Side-chain substitutions in a minibinder against a Natronococcus protein

The target was a halobacterial output domain-containing protein from Natronococcus, possibly a single domain of it.

Target sequence: MSSMTASEETNQTPTTYQADPDQSLSQAVLEAVGEATGIDQLELADEYGPLYHAIDPSALDALFHDRAETDRPVGSVTFEYAGYLVSVDRTGQVTLTS

Starting binder sequence: SNKIYKFKLTLKNEKTGKKIEINLDIKEPEDLIKSIIFIFKEMPEFKIIDLVKDDKKLEEKMRKAAKKIQKIFDELYKNQ

Computed backbone of the complex, before any changes:
Amino acid sequence: MSSMTASEETNQTPTTYQADPDQSLSQAVLEAVGEATGIDQLELADEYGPLYHAIDPSALDALFHDRAETDRPVGSVTFEYAGYLVSVDRTGQVTLTS
Amino acid sequence: SNKIYKFKLTLKNEKTGKKIEINLDIKEPEDLIKSIIFIFKEMPEFKIIDLVKDDKKLEEKMRKAAKKIQKIFDELYKNQ
């Protein structure tokens, strides 16, 4: 384990993934689910359906537009995808609960 | 005082049954109204089915406002 992933997270239920500042949150969701399942992102759509069946990726990204701006009331968005309860917050943290 | 009020907004796509939950941090009632308008623009296939807050008085006022906004949006889309 690297120091950046020094999470020996005792992942009982929640798993977390942190989006990079330049990464869209919809991409971060797919990355998080792909890492959690071990399934390539393209095959996620075949296995569980495309993300847009749960939430429009563009809408998800738009809800958190310019996460640094002060007048931004969306704190988090939660929806079901790929057997997880997926939560995305304004800091770019994706949390997967199964 | 300068409080932040937390609202939980539950949306449902009535065709698919899918639900989305959005947690909002609101300083002014105007910010809630603006957020709801934005959400309807971005996800017109979803309808608000619940809006929850600790403070019942503010919750009721905001729920009424959200319903009025939803009706305005429904009329705008019908007329356009």

All structures and binding outcomes here were predicted by computer, and none was measured.

The first variant combined I22A and F38M. Ile22, in the binder's second strand, rested against target Val74 and Val77, while Phe38, in its first helix, lay on target Ala62 and Leu63. Once these substitutions were made, the binder was predicted to hold the target more loosely. Ala22 only grazed Ser76 and Val77, and Met38 kept Leu63 but lost Ala62. Both changes probably reduced the buried nonpolar surface.

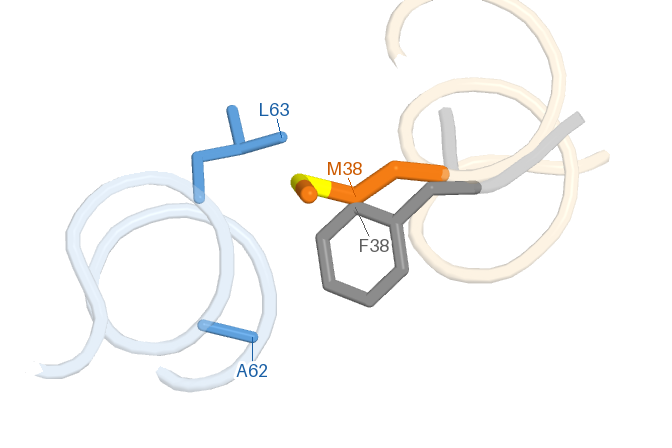
F38M beside target Ala62 and Leu63, with the old side chain in gray, the new one in orange and target residues in blue, as in every close-up. Throughout, dashed lines are the polar contacts of just the one model drawn; the description keeps to bonds found in a majority of the models.

Next came I22L and L24I, at two binder strand positions that both touched target Val74. Our model suggested that the pair hindered recognition of the target. Leu22 kept Val77 but traded Val74 for Leu63, Ile24 reached Pro73 as well as Val74, and binder Glu42 lost target Ala59. Leucine and isoleucine differ only in branching, so shape seemed to matter as well as hydrophobicity.

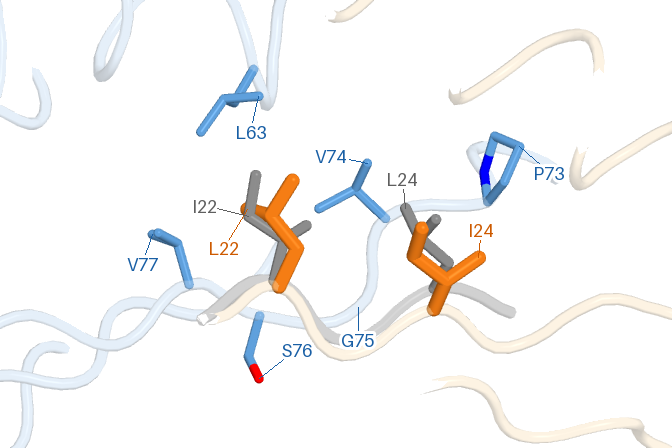
I22L and L24I with target Leu63, Pro73, Val74 and Val77.

I20V and I22T altered binder Ile20, which leaned on target Ile55, and Ile22, which met Val74 and Val77. Carrying both, the binder was expected to bind far worse than the parent sequence. Val20 still reached Ile55, but Thr22 merely brushed the valines and Ser76. A smaller side chain bearing a hydroxyl was probably a poor match for that nonpolar patch.

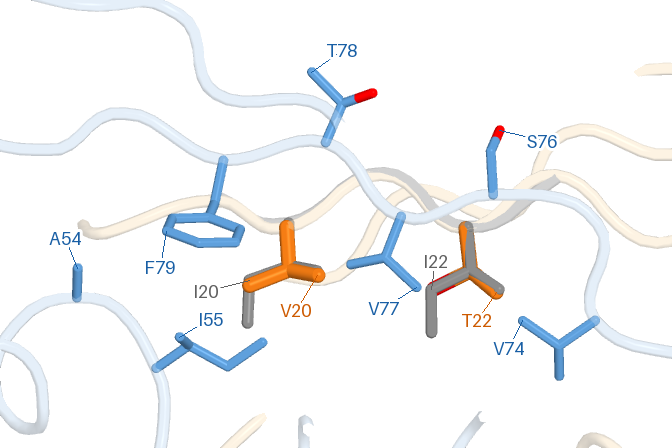
I20V and I22T with target Ile55, Val74, Ser76 and Val77.

D25E was paired with E42Q. Binder Asp25 formed a backbone hydrogen bond with target Pro73 and a salt bridge with Arg90, and Glu42, in the first helix, lay against target Ala59 and Ala62. If tested, this variant was expected to come out about level with the parent sequence, which was retained. All of those contacts survived. The salt bridge apparently tolerated a longer acid, and the alanines had no evident need for a charged partner.

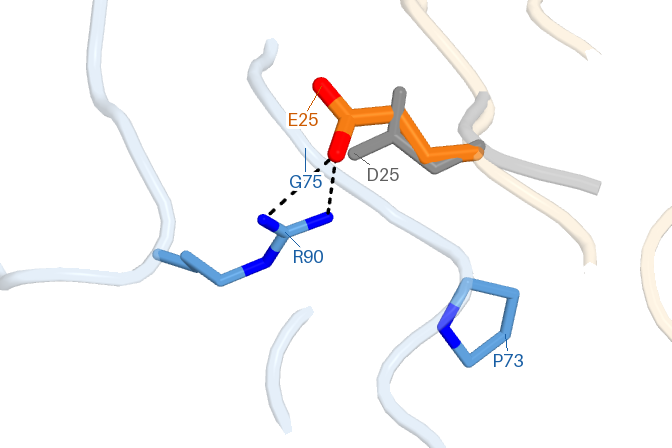
D25E with target Pro73, Gly75 and Arg90.

L24F and M43G replaced binder Leu24, which touched target Val74, and Met43, a loop residue resting on target Ala59. With both in place, predicted binding was much weaker. Phe24 stayed on Val74, whereas Gly43 had no lasting contact with the target. Glycine removes the side chain and loosens the backbone, which may have been costly, although the larger ring at 24 could also have contributed.

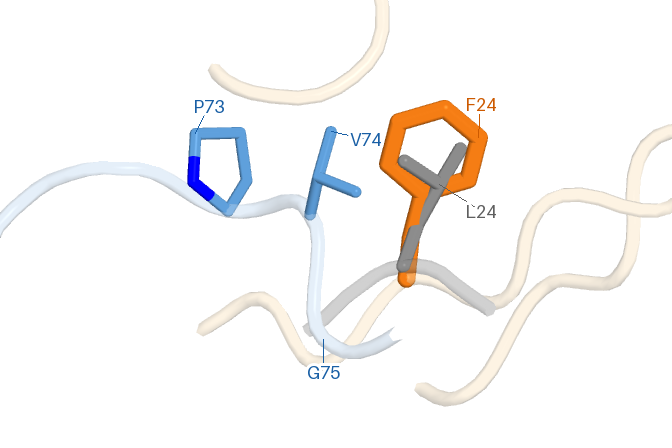
L24F with target Pro73, Val74 and Gly75.

Another variant joined L24Q, at the binder's contact with target Val74, to F46Y, at a loop residue that skimmed target Ala54. The model indicated that these substitutions greatly impaired recognition. Gln24 left Val74 and only grazed Gly75. Tyr46 gained a hydrogen bond to the Ala54 backbone and binder Ile20 reached target Phe79, but these gains apparently could not offset placing a polar amide at a nonpolar site.

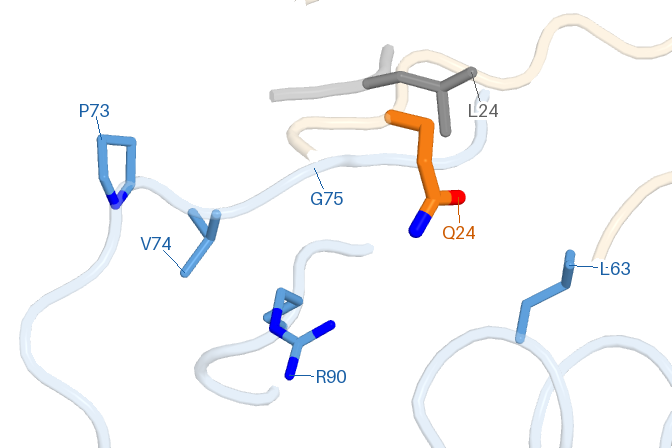
L24Q with target Leu63, Pro73, Val74 and Gly75.

E42D and M43V shortened two neighboring binder residues, Glu42 on target Ala59 and Ala62, and Met43 on Ala59. The binder carrying them was predicted to bind far less well than the parent sequence. Asp42 lost Ala62 and scarcely reached Ala59, while Val43 kept Ala59 and binder Ile39 gained target Leu63. The shorter side chains probably covered the target's helix less well.

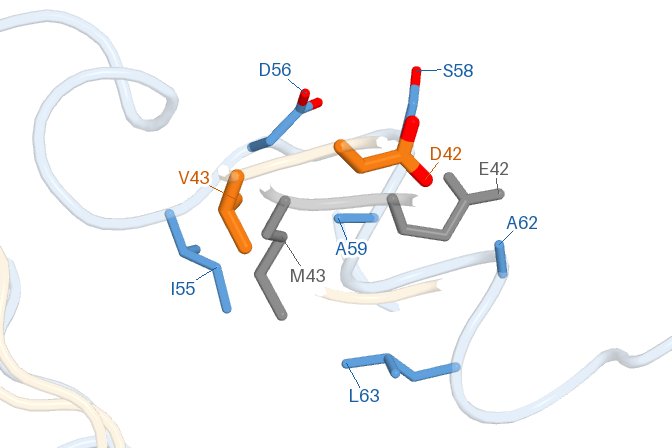
E42D and M43V with target Ile55, Ala59, Ala62 and Leu63.

S35E changed a serine in the binder's first helix that lightly touched target Pro73, and V52I changed a third-strand valine with no persistent target contact. In a test, this variant would be expected to fall far behind the parent sequence. Glu35 formed a salt bridge with target Arg72 and pressed on Pro73, and Ile52 stayed off the target, but the binder shifted position. Its Asp25 gained a backbone hydrogen bond to Val74, while Ile22 lost both valines and Asn23 lost its backbone bond to Gly75. The new charge pair seemingly did not compensate for the disturbed strand.

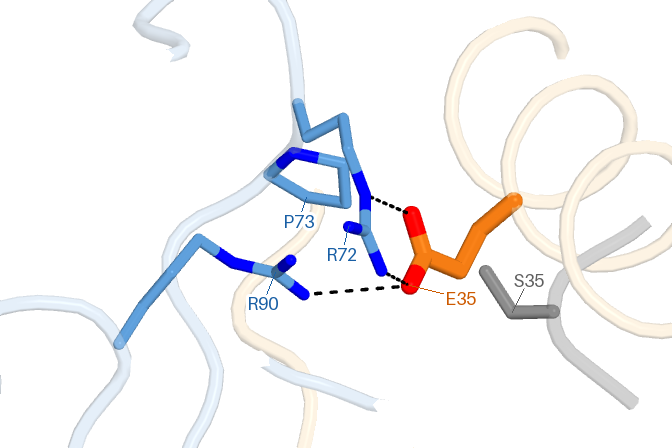
S35E with target Arg72, Pro73 and Arg90.

E21K and L24A both lay in the binder's second strand, where Glu21 made a backbone hydrogen bond with target Thr78 and Leu24 met Val74. Once they were introduced, the modelled binder held the target far more loosely. Lys21 preserved the backbone bond, but Ala24 only skimmed Pro73, Val74 and Gly75. Lost nonpolar bulk was a likely cause, though the charge reversal could not be ruled out.

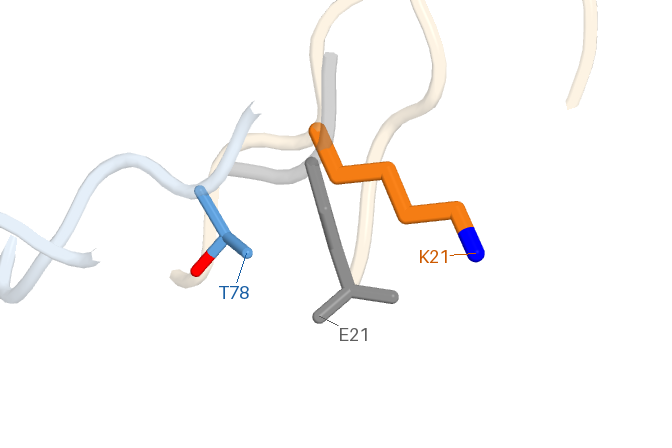
E21K with target Thr78.

K18R and E42F came next. Binder Lys18 brushed target His53 from the second strand, and Glu42 lay on Ala59 and Ala62. Our model suggested little effect on recognition, and the parent sequence stayed unchanged. Arg18 made only glancing contact with His53 and Glu80, and Phe42 covered both alanines. As with glutamine, reaching this surface seemed more important at position 42 than any particular chemistry.

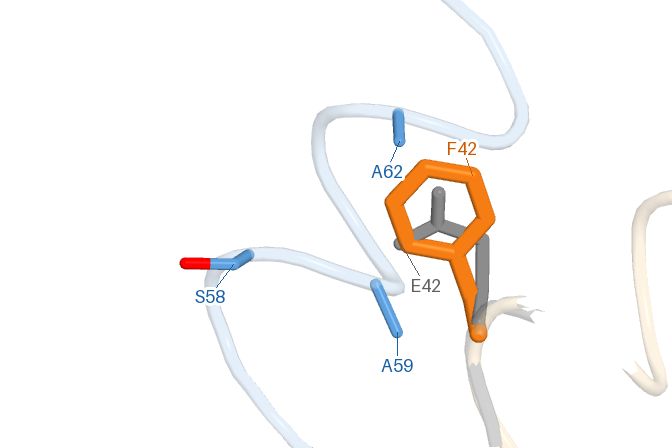
E42F with target Ser58, Ala59 and Ala62.

I22Y and F38L revisited the binder residues lying on target Val74 and Val77 and on Ala62 and Leu63, respectively. With this pair, computed binding was far poorer than for the parent sequence. Tyr22 touched Leu63 and Val77 but not Val74, and Leu38 lost Ala62. Tyrosine may have been too bulky for the isoleucine's place, while leucine, like methionine, lacked the breadth of the phenylalanine ring.

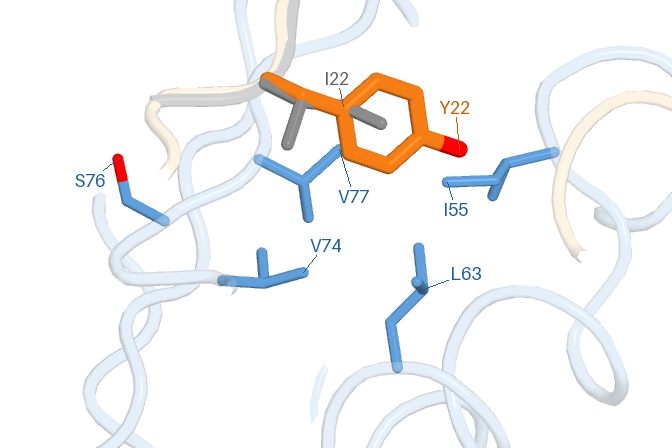
I22Y with target Ile55, Leu63, Val74 and Val77.

I26L altered a residue in the binder's second strand that just reached target Pro73, and E30L altered a first-helix residue with no stable target contact. If tested, the variant was predicted to come out ahead of the parent sequence. Leu26 sat firmly against Pro73, while Leu30 remained off the target. Branching farther from the backbone may have let leucine meet the proline ring better, although an indirect effect of E30L was possible. Both substitutions were carried into the new parent sequence.

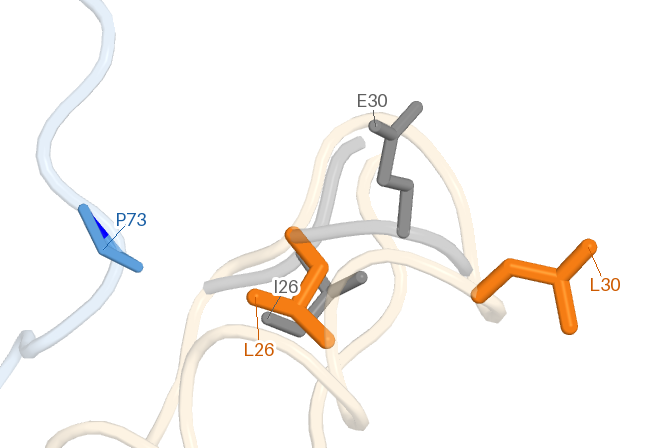
I26L and E30L with target Pro73.

On that background, E42K and M43Y replaced binder Glu42, on target Ala59 and Ala62, and Met43, which now touched Ile55 as well as Ala59. After these changes, the binder was expected to grip the target much less tightly. Lys42 kept only Ala62. Tyr43 spread across Ile55, Asp56, Ala59 and Leu63 and hydrogen-bonded to the Leu60 backbone. Those added contacts did not explain the decline, though a rigid ring may have fitted less comfortably than flexible methionine.

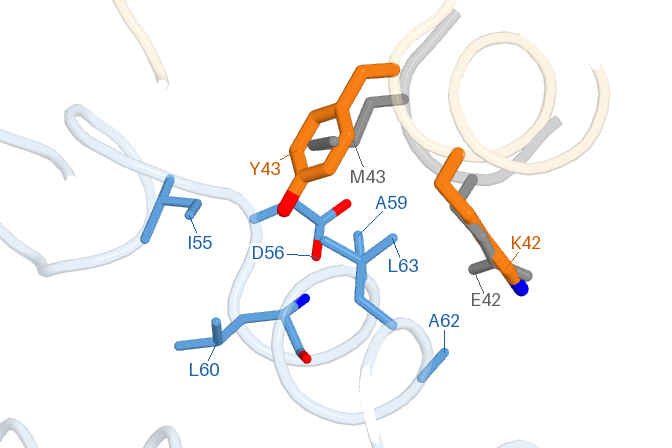
M43Y and E42K with target Ile55, Asp56, Ala59, Leu60, Ala62 and Leu63.

L24F was then combined with F38Y, changing the binder's contacts with target Val74 and with Ala62 and Leu63. The model suggested that this hindered recognition. Phe24 touched Pro73 and Val74, and Tyr38 kept both of its partners, but binder Met43 lost target Ile55. The extra bulk or the added hydroxyl may have subtly unsettled the fit.

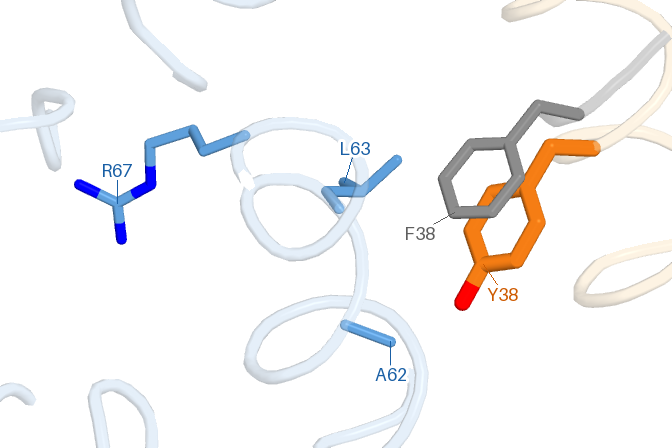
F38Y with target Ala62, Leu63 and Arg67.

I20M and M43Y changed two binder residues that shared target Ile55, with Met43 also touching Ala59. Carrying them, the binder was predicted to bind far worse than the parent sequence. Met20 kept Ile55, and Tyr43 met Ile55, Ala59 and Leu63 and again bonded to the Leu60 backbone. Two large declines with different partner substitutions cast suspicion on the tyrosine, despite its hydrogen bond.

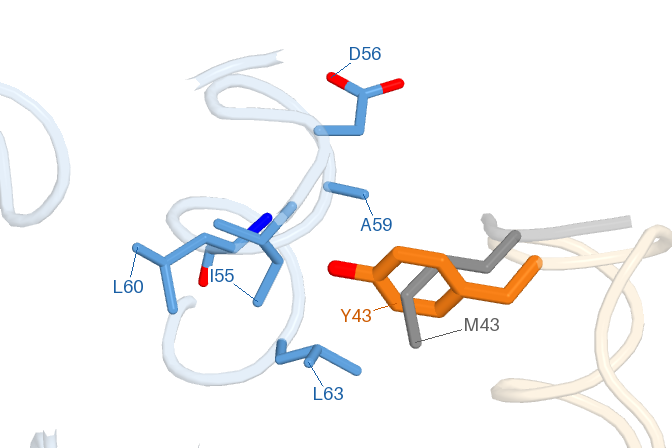
M43Y with target Ile55, Asp56, Ala59, Leu60 and Leu63.

I20V returned alongside E21M, at the binder positions touching target Ile55 and backbone-bonded to Thr78. The prediction placed this variant about level with the parent sequence, so it was not adopted. Val20 kept Ile55, and Met21 kept the backbone bond while adding side-chain contact with Thr78, though binder Met43 lost target Ala59. This apparent tolerance of valine suggested that I22T had been the main liability in the earlier I20V variant.

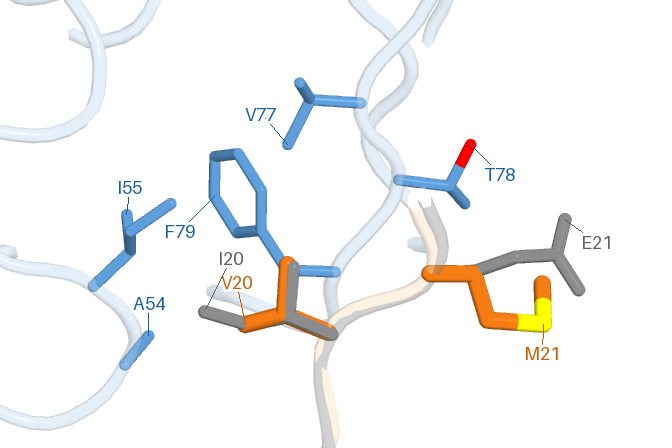
I20V and E21M with target Ala54, Ile55, Thr78 and Phe79.

K53N lay in a binder loop and R63K in the binder's second helix, and neither original residue made sustained contact with the target. Once both were introduced, the binder was predicted to bind more tightly. The new residues also stayed clear of the target, but binder Leu24 gained contact with target Pro73. Any effect was presumably indirect, and the contacts gave no clear explanation. Both substitutions joined the parent sequence.

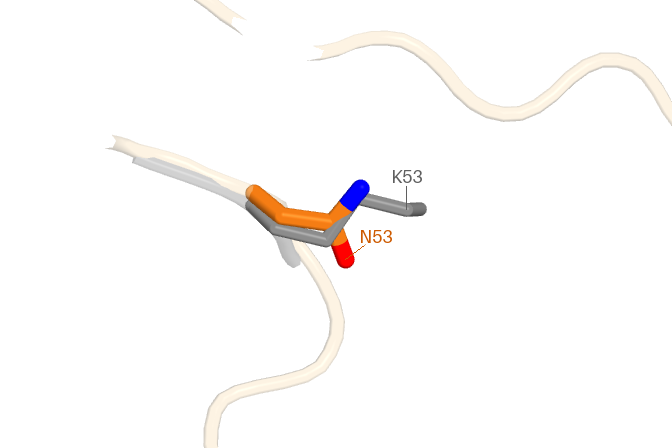
K53N, with no target residue near enough to be drawn.

F38W and I39F enlarged adjacent residues in the binder's first helix, where Phe38 covered target Ala62 and Leu63 and Ile39 grazed Leu63. Our model suggested that they severely hindered recognition. Trp38 kept both partners, Phe39 reached Leu63 and Val74, and binder Ile20 gained target Phe79. However, binder Ile22 lost a contact it had acquired with Leu63, and Glu42 lost Ala62. The larger rings probably crowded out their neighbors.

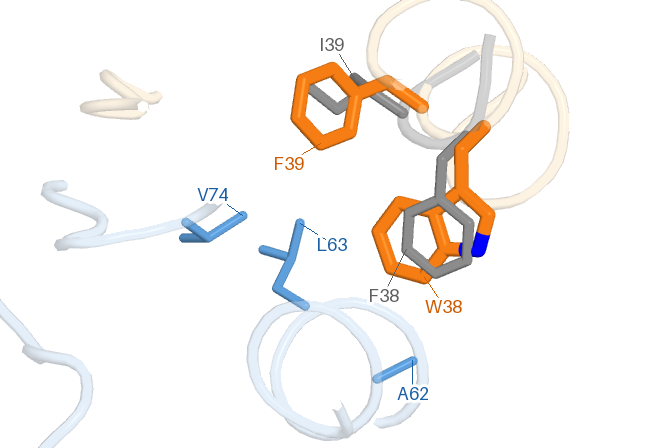
F38W and I39F with target Ala62, Leu63 and Val74.

The best design overall carried I26L, E30L, K53N and R63K. It was predicted to bind far better than the starting binder, with a confidently modelled interface.

Final binder sequence: SNKIYKFKLTLKNEKTGKKIEINLDLKEPLDLIKSIIFIFKEMPEFKIIDLVNDDKKLEEKMKKAAKKIQKIFDELYKNQ

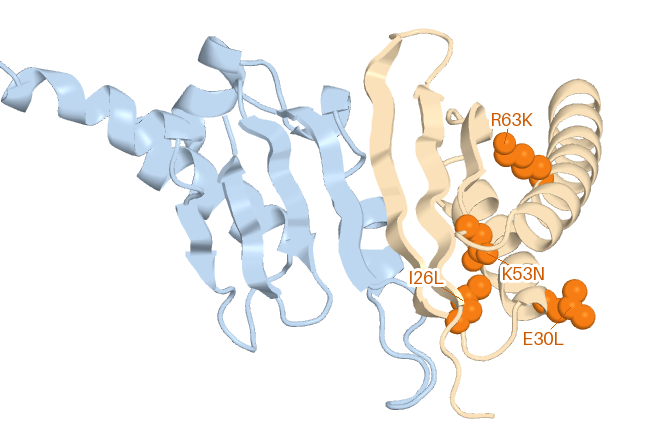
The final complex, with the target in pale blue, the binder in pale orange and side chains differing from the start as orange spheres.

Against this target, the predictions favored a binder strand paired along the target's own, with backbone hydrogen bonds from Glu21 to target Thr78, from Asn23 to Gly75 and Ser76, and from Asp25 to Pro73. They favored aliphatic side chains along that strand: isoleucine or valine at 20 for target Ile55, isoleucine at 22 for Leu63, Val74 and Val77, leucine at 24 for Pro73 and Val74, and leucine at 26 for Pro73. Either acid at 25 suited target Arg90. Over the target's helix, they favored Phe38 on Ala62 and Leu63 and Met43 on Ala59 and Leu63, while binder position 42 accepted glutamate, glutamine or phenylalanine.

Because substitutions came in pairs, individual effects remained inferences. Still, the predictions argued against shrinking, enlarging or adding polarity at binder positions 22 and 24, replacing Phe38 or Met43, and crowding the first helix with larger rings. They also warned against gaining a salt bridge or hydrogen bond at the expense of the strand pairing and the nonpolar fit around it.